# Side-chain swaps in a nanobody against a DUF4265 domain-containing protein

The target is a DUF4265 domain-containing protein.

Target sequence: MATANGQQTSGTSRTTFEVAFDLSPEAPDWPPVAVERLWGERTAVDSELRLLNVPFFARGVAYGDLVHVRPDHDRRELVFERLNGESGHSTVRITLLDGRARRDVQDRLRAAGCSWETAAQFAALLAVDVPADGDYRALRDWLTARSGEGAIEFQESAISARHLEQVPNFPA

Starting nanobody, numbered sequentially along the chain: DVQLQASGGGSVQAGGSLRLSCVASQNIYNFISLGWYRQVPGSQRERVALIFNGMTRYAGSVEGRFTISRDNAKNSIYLQMNNLKPEDSAVYYCRASDEDVYWGQGTQVTVSS

In silico complex, binder last:
Amino acid sequence: MATANGQQTSGTSRTTFEVAFDLSPEAPDWPPVAVERLWGERTAVDSELRLLNVPFFARGVAYGDLVHVRPDHDRRELVFERLNGESGHSTVRITLLDGRARRDVQDRLRAAGCSWETAAQFAALLAVDVPADGDYRALRDWLTARSGEGAIEFQESAISARHLEQVPNFPA
Amino acid sequence: DVQLQASGGGSVQAGGSLRLSCVASQNIYNFISLGWYRQVPGSQRERVALIFNGMTRYAGSVEGRFTISRDNAKNSIYLQMNNLKPEDSAVYYCRASDEDVYWGQGTQVTVSS
Repeated sequence: MATANGQQTSGTSRTTFEVAFDLSPEAPDWPPVAVERLWGERTAVDSELRLLNVPFFARGVAYGDLVHVRPDHDRRELVFERLNGESGHSTVRITLLDGRARRDVQDRLRAAGCSWETAAQFAALLAVDVPADGDYRALRDWLTARSGEGAIEFQESAISARHLEQVPNFPA
Repeated sequence: DVQLQASGGGSVQAGGSLRLSCVASQNIYNFISLGWYRQVPGSQRERVALIFNGMTRYAGSVEGRFTISRDNAKNSIYLQMNNLKPEDSAVYYCRASDEDVYWGQGTQVTVSS
């Protein structure tokens, strides 16, 4: 039984926790935060959580992914260390270059079975969860066409092996 | 309301360099996308370079020769243009957006052969 400062720790059976993802600078002003916190739920494997949010800034992880975490006693939080297993979901970030593109983009995402989140600071930045059984090839082709027209840009933040197999430009 | 003031255009011989500047009237942290576009009379305005969520993208015709950058402390966006070609001659416009789109007034670049 662990003792925590200011709190009695007992054998309580908590199943969800926050996981801190330390973010590497991609540019001097990006990402706009140093740490992103996602919710995760305990699995049967020690020090493992299954992610319950679509990542907004963290790269390389997706909704439902299994992640290994380490307790950081100085920060008093769980910290992401490595990916243990892919859920099959993918994460795409979409930037609306003009707010007039929002409705068409969101309608297309909904039709593809995706969900998305926005941040208060950047309403035109969408963090998109692509479900494991989604048609990623069709979505990517659509996004590529909209990018070619100048309406959006997008980034593939984490593309599952399942979705990678659907797109023709991956290496053999 | 956001105002963008572009400057740094001019005349240069092919192979030369120019640096365009664009100063914003408000903090450019507020924009998810910052860019440079260009237009030749009788043609549509085309995207040249873009910064969005920390990434950069370039038109194929300028990749390797042009570099977009930002200086948040000066509320400024830059386009460094190296190895200029006559086909780069155009009016260059800076652009900033998140929901609304804001344009600079343009600055003329003329490259002679």

All structures and binding outcomes described here come from computation, and none has been measured.

1. The first mutant swaps Arg57 to Lys in CDR2 and is predicted to bind better than the starting design. Lysine keeps arginine's salt bridge with the target's Glu153, lies against that residue and adds a hydrogen bond to the target's Ser147. The binder's Leu50 also gains contact with Glu153. The smaller charged tip may fit this spot more closely, and the mutant becomes the running best.

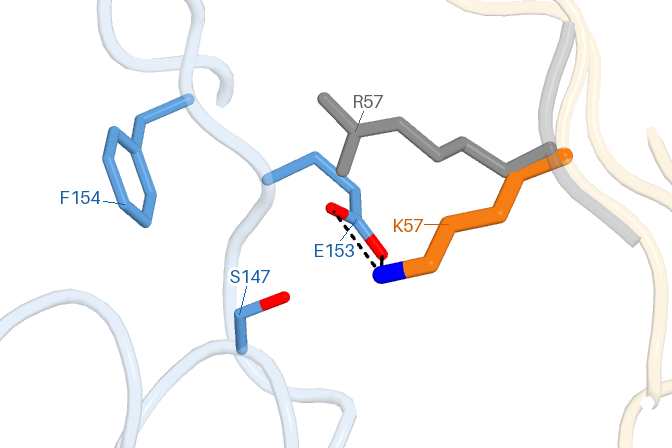
Arg57 to Lys beside target Ser147, Glu153 and Phe154, with the old side chain gray, the new one orange and target residues blue. Each close-up shows one of several predicted models, with close polar atoms joined by dashes; the text follows the consensus of the predictions, so the two can differ.

2. Swapping Met55 to Thr in CDR2 together with Glu99 to Tyr in CDR3 is predicted to weaken binding. Threonine hydrogen-bonds to the target's Gln155, where methionine rested against it. Tyrosine keeps the backbone pairing with the target's Gly99 and adds a hydrogen bond there, but replaces the salt bridge to the target's Arg102 with simple packing. The lost charge pair is a plausible cost, although neither swap is tested alone.

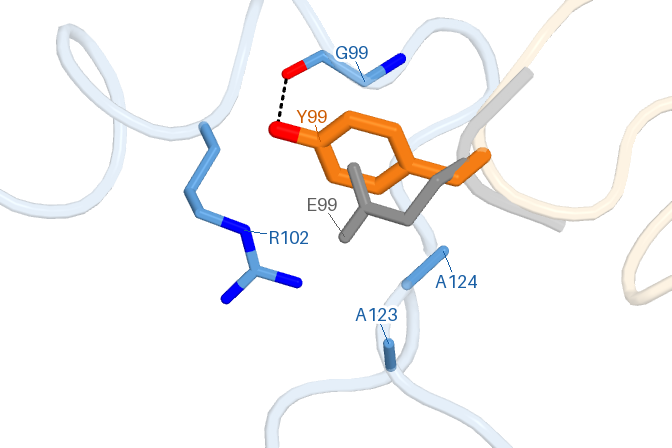
Glu99 to Tyr near target Gly99, Arg102, Ala123 and Ala124.

3. With Lys57 changed to Ile, the nanobody is a far poorer predicted binder. Isoleucine still touches the target's Glu153 but forms neither the salt bridge nor the hydrogen bond to Ser147, and the binder's Leu50 loses its contact with Glu153. A hydrocarbon side chain appears to be a poor partner for this acidic site.

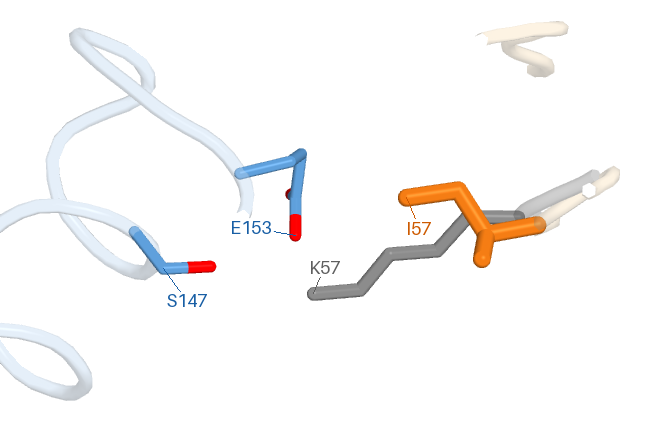
Lys57 to Ile beside target Ser147 and Glu153.

4. A mutant combining Phe52 to Gln in CDR2 with Asp98 to Asn in CDR3 is less likely to bind, by the model. Glutamine retains the ring's contacts with the target's Thr95 and Glu153 and adds a hydrogen bond to Thr95. Where aspartate only grazed the target's Ala124, asparagine bonds to the backbone of Gln121, Ala123 and Ala124 and meets Phe122. These gains do not explain the result; losing the aromatic surface may outweigh them, but either swap could be responsible.

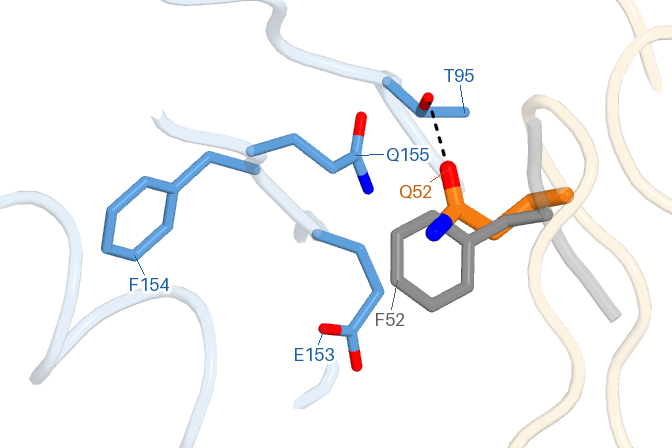
Phe52 to Gln among target Thr95, Glu153, Phe154 and Gln155.

5. The swap of Phe52 to Tyr is predicted to bind worse than the running best. The ring still lies against the target's Thr95 and Glu153, and its new hydroxyl finds no bonding partner on the target. Elsewhere, the binder's Asn72 gains packing against the target's Asp29, while the binder's Ser97 loses its hydrogen bond to the backbone of the target's Leu97. The site may prefer a wholly nonpolar ring.

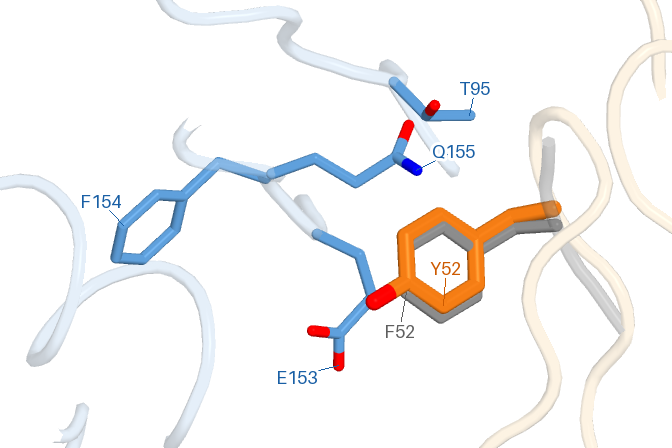
Phe52 to Tyr among target Thr95, Glu153, Phe154 and Gln155.

6. Changing Ser97 to Glu in CDR3 is predicted to weaken binding greatly. Serine hydrogen-bonds to the backbone of the target's Leu97, whereas the mutant cannot be placed reliably on the target. A longer, charged side chain probably lacks room so close to the target's main chain.

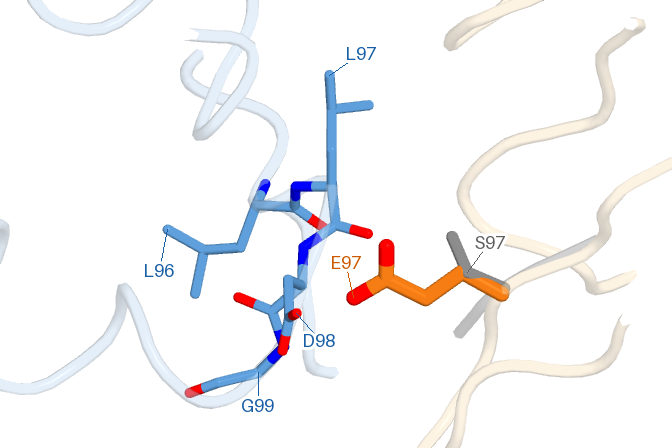
Ser97 to Glu, laid onto the earlier design's pose, near target Leu96, Leu97, Asp98 and Gly99.

7. Leu50 to Phe, in CDR2, gives a much poorer predicted binder. Leucine sits against the target's Leu97 and Glu153, but with phenylalanine the model finds no dependable arrangement of the complex. Both side chains are hydrophobic, so the ring's bulk or shape is the likely difficulty.

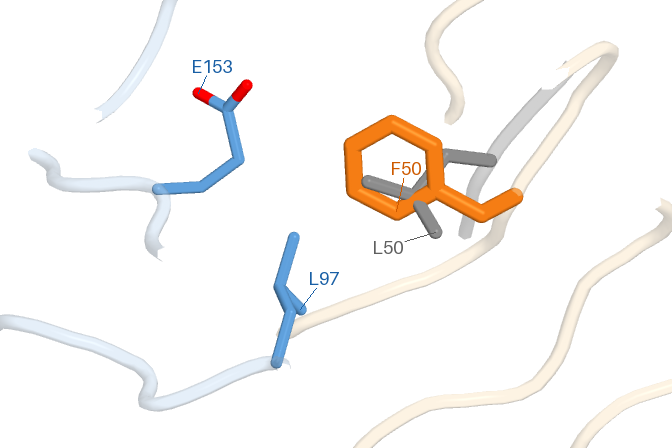
Leu50 to Phe beside target Leu97 and Glu153.

8. Swapping Tyr29 to Val in CDR1 leaves predicted binding about the same. Tyrosine leans on the target's Pro32 and hydrogen-bonds to its backbone, while valine only brushes the target's Phe122. The tyrosine contacts therefore seem to contribute little, and the running best is retained.

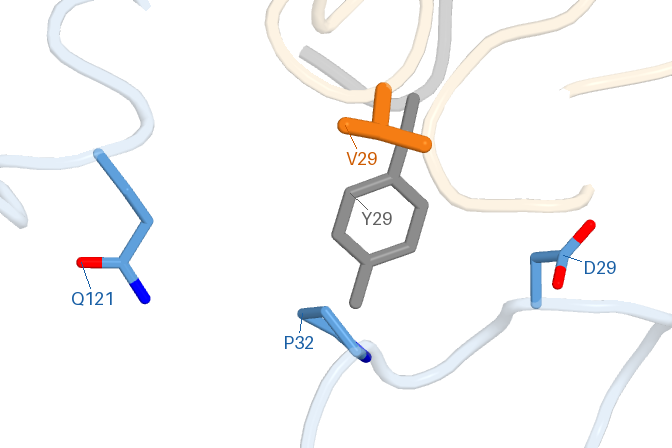
Tyr29 to Val near target Asp29, Pro32 and Gln121.

9. The Lys57 to His mutant is far less likely to bind, by the model. Lysine reaches the target's Glu153 and Ser147, whereas histidine leaves the binding position uncertain. Histidine is shorter and mostly uncharged at neutral pH. Taken with arginine and isoleucine, this suggests that the position needs a positive charge on a long chain.

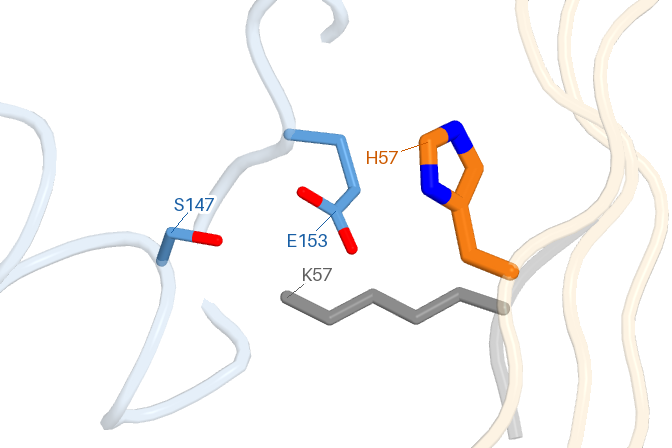
Lys57 to His beside target Ser147 and Glu153.

10. When Gly54 in CDR2 is swapped to Arg, the nanobody is predicted to bind much worse. Glycine makes only glancing contact with the target's Ala27 and Trp30, and the mutant yields no trustworthy complex. Arginine may crowd this target loop, or CDR2 may need a backbone turn that glycine adopts more easily.

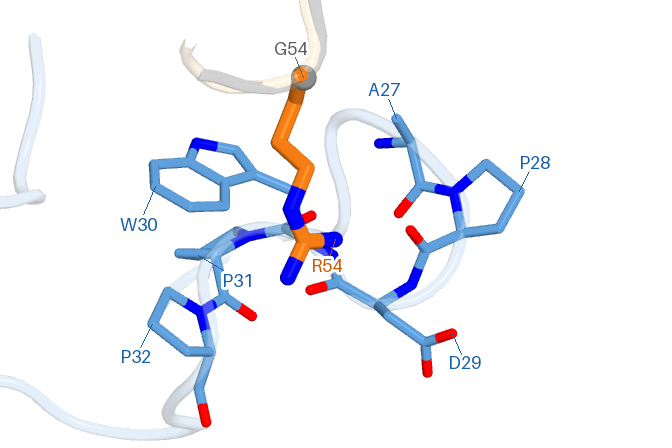
Gly54 to Arg, laid onto the earlier design's pose, beside the target stretch from Ala27 to Pro32.

11. Asp98 to Ile, in CDR3, makes a poorer predicted binder. Both side chains merely skim the target's Ala124, while the binder's Ile32 trades contact with the target's Trp30 for contact with Ala124. The contacts offer no clear explanation, though an effect on loop shape is possible.

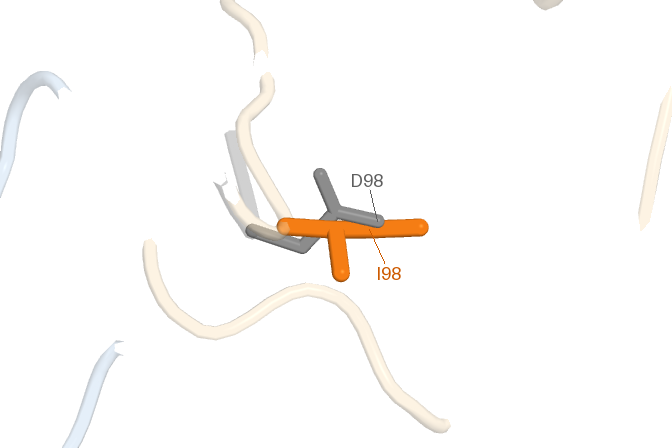
Asp98 to Ile, with no target residue close enough to be drawn.

12. Shortening Ile32 to Val in CDR1 is predicted to strengthen binding. Isoleucine contacts the target's Trp30, Thr95, Phe122 and Leu125; valine keeps Thr95 and Phe122, gives up the others and gains Ala124. A branched side chain with one carbon fewer may settle more easily into this largely hydrophobic patch. This mutant, which also carries Lys57, becomes the running best.

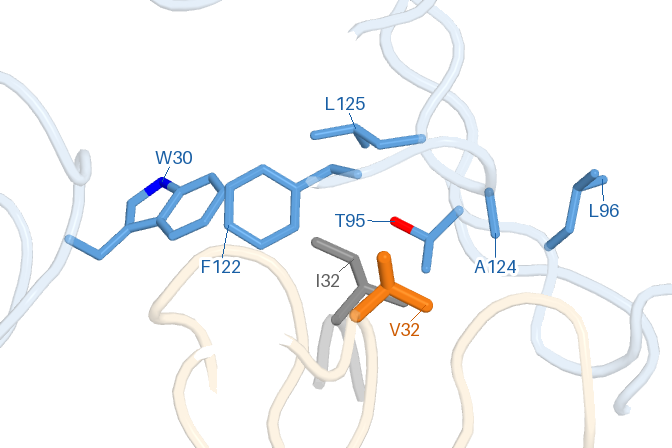
Ile32 to Val among target Trp30, Thr95, Phe122, Ala124 and Leu125.

13. Swapping Asn53 to His in CDR2 makes binding much less likely, by the model. Histidine still touches the target's Trp30 and hydrogen-bonds to Thr95, but loses asparagine's backbone bond to Trp30, its bond to Gln155 and its contact with Leu125. The binder's Val32 also parts from the target's Thr95 and Phe122. The ring seems too bulky, disturbing its neighbour as well as its own site.

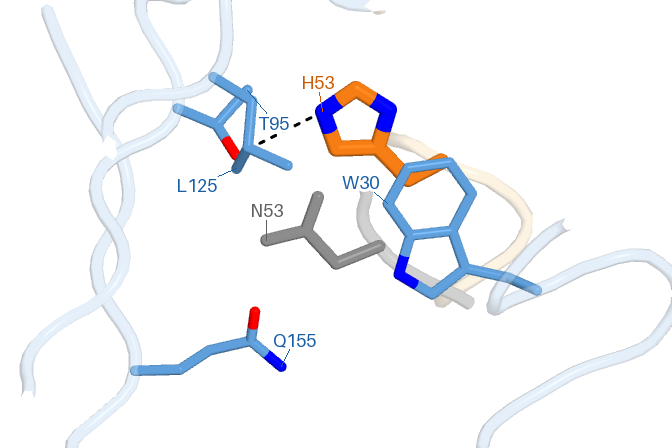
Asn53 to His among target Trp30, Thr95, Leu125 and Gln155.

14. The Tyr29 to Lys mutant is predicted to bind about as well as the running best and is not carried forward. Tyrosine here rests against the target's Pro32 and Gln121, while lysine only grazes Gln121 and Phe122. Since valine is also tolerated, this position appears to be peripheral.

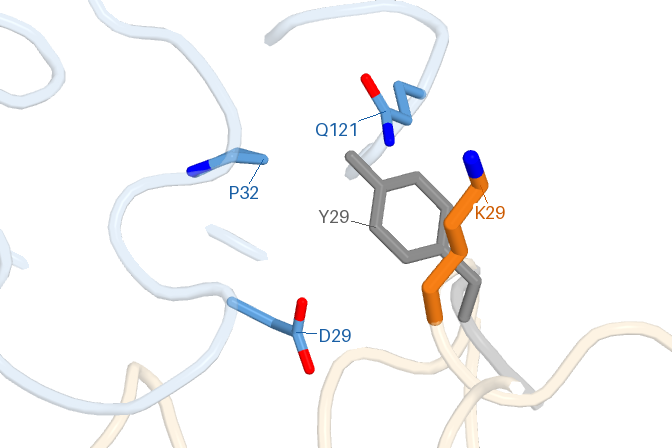
Tyr29 to Lys near target Asp29, Pro32 and Gln121.

15. Pairing Tyr29 to His in CDR1 with Val101 to Tyr in CDR3 is predicted to weaken binding. Histidine makes only faint contact with the target's Pro32 and Phe122. The new tyrosine keeps valine's contact with the target's Asp98 and adds a hydrogen bond to the target's Arg100. The tolerance of position 29 casts some suspicion on the larger residue at 101, but the two effects are not separated.

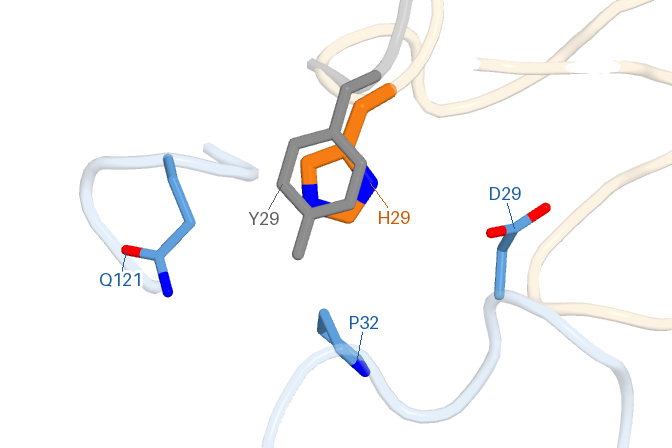
Tyr29 to His near target Asp29, Pro32 and Gln121.

16. Asn30 to Gln, in CDR1, makes no appreciable difference to predicted binding. Asparagine hydrogen-bonds to the target's Gln121, whereas the longer amide just brushes Gln121 and Phe122. That bond seems dispensable, and the running best stands.

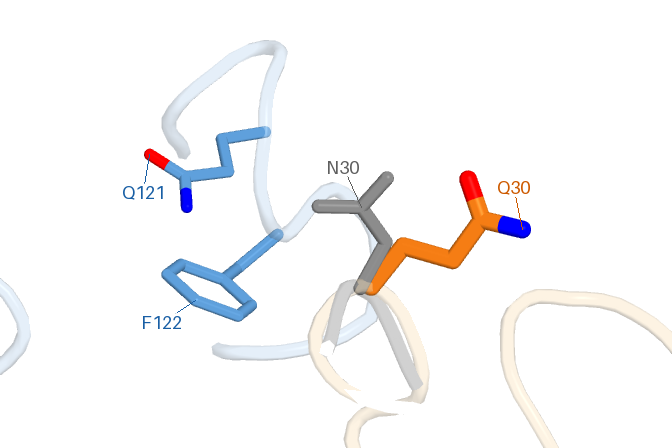
Asn30 to Gln beside target Gln121 and Phe122.

17. A CDR3 mutant with Arg95 to Asn and Val101 to Gly is a far poorer predicted binder. Arginine bonds to the backbone of the target's Leu97 and valine rests on the target's Asp98; neither replacement keeps a stable contact. The binder's Ser97 also loses its bond to Leu97, and its Val32 leaves the target's Ala124. New contacts from the binder's Asp98 to the target's Phe122, Ala123 and Ala124 do not compensate. The swaps may together loosen CDR3, though their separate shares are unknown.

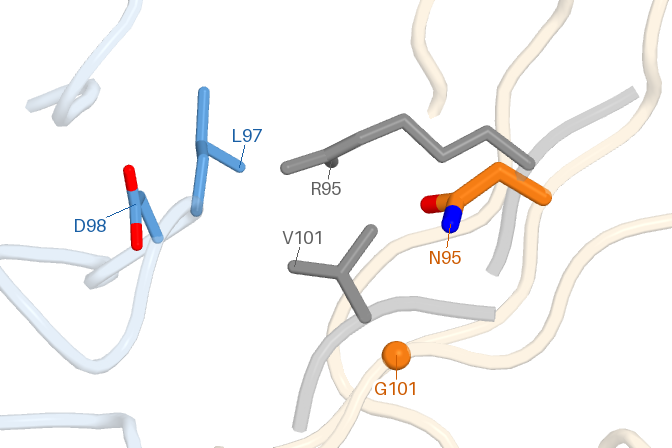
Arg95 to Asn and Val101 to Gly near target Leu97 and Asp98.

18. With Asn53 to Gly in CDR2 and Asp100 to Tyr in CDR3, the nanobody is predicted to bind better. Glycine hydrogen-bonds through its backbone to the target's Trp30 and Gln155, giving up asparagine's bond to Thr95 and its packing against Trp30 and Leu125. Neither residue at position 100 contacts the target steadily, and the binder's Ser97 loses its bond to the target's Leu97. Glycine may relieve crowding, consistent with the histidine result, but an indirect effect of tyrosine cannot be excluded. Both swaps are carried forward.

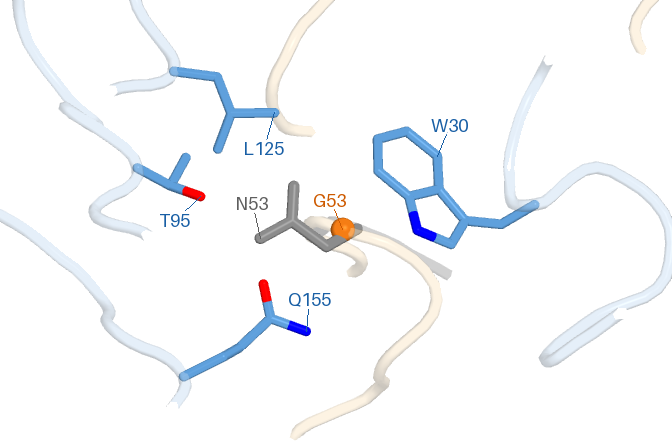
Asn53 to Gly among target Trp30, Thr95, Leu125 and Gln155.

The best design overall carries Ile32 to Val, Asn53 to Gly, Arg57 to Lys and Asp100 to Tyr. It is predicted to bind far better than the starting nanobody, and its interface is modelled with confidence.

Final sequence: DVQLQASGGGSVQAGGSLRLSCVASQNIYNFVSLGWYRQVPGSQRERVALIFGGMTKYAGSVEGRFTISRDNAKNSIYLQMNNLKPEDSAVYYCRASDEYVYWGQGTQVTVSS

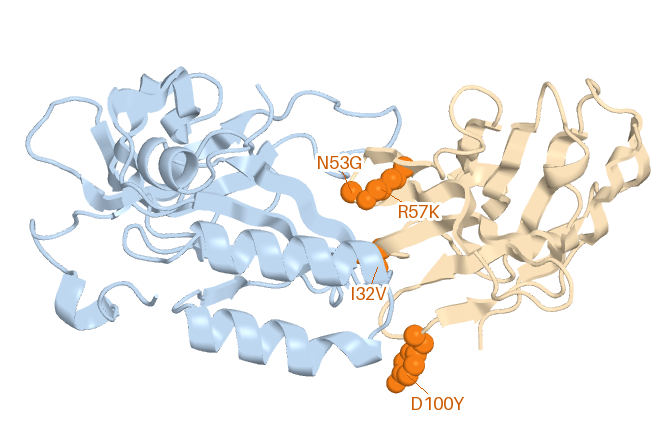
The final complex, with the target pale blue, the binder pale orange and side chains that differ from the start as orange spheres.

Against this target, the predictions favor a positive charge and closely fitting side chains around the strand residues Thr95, Glu153 and Gln155. In the binder, this means lysine at 57, which joins framework Arg47 in pairing with the target's Glu153, along with leucine at 50, phenylalanine at 52 and a compact valine at 32. Near the target's Trp30, they favor glycine at binder position 54 and little bulk at 53, where glycine is tested only alongside Tyr100.

In CDR3, the predictions favor a small Ser97 and the native Asp98. On the weaker evidence of paired swaps, they also favor Arg95 against the backbone of the target's Leu97, Glu99 against the target's Gly99 and Arg102, and Val101 against the target's Asp98. Binder positions 29 and 30 appear tolerant. The changes to avoid are loss of charge at 57, larger side chains at 32, 50, 53, 54 or 97, and added polarity at 52. Extra hydrogen bonds alone are an unreliable guide to better predicted binding.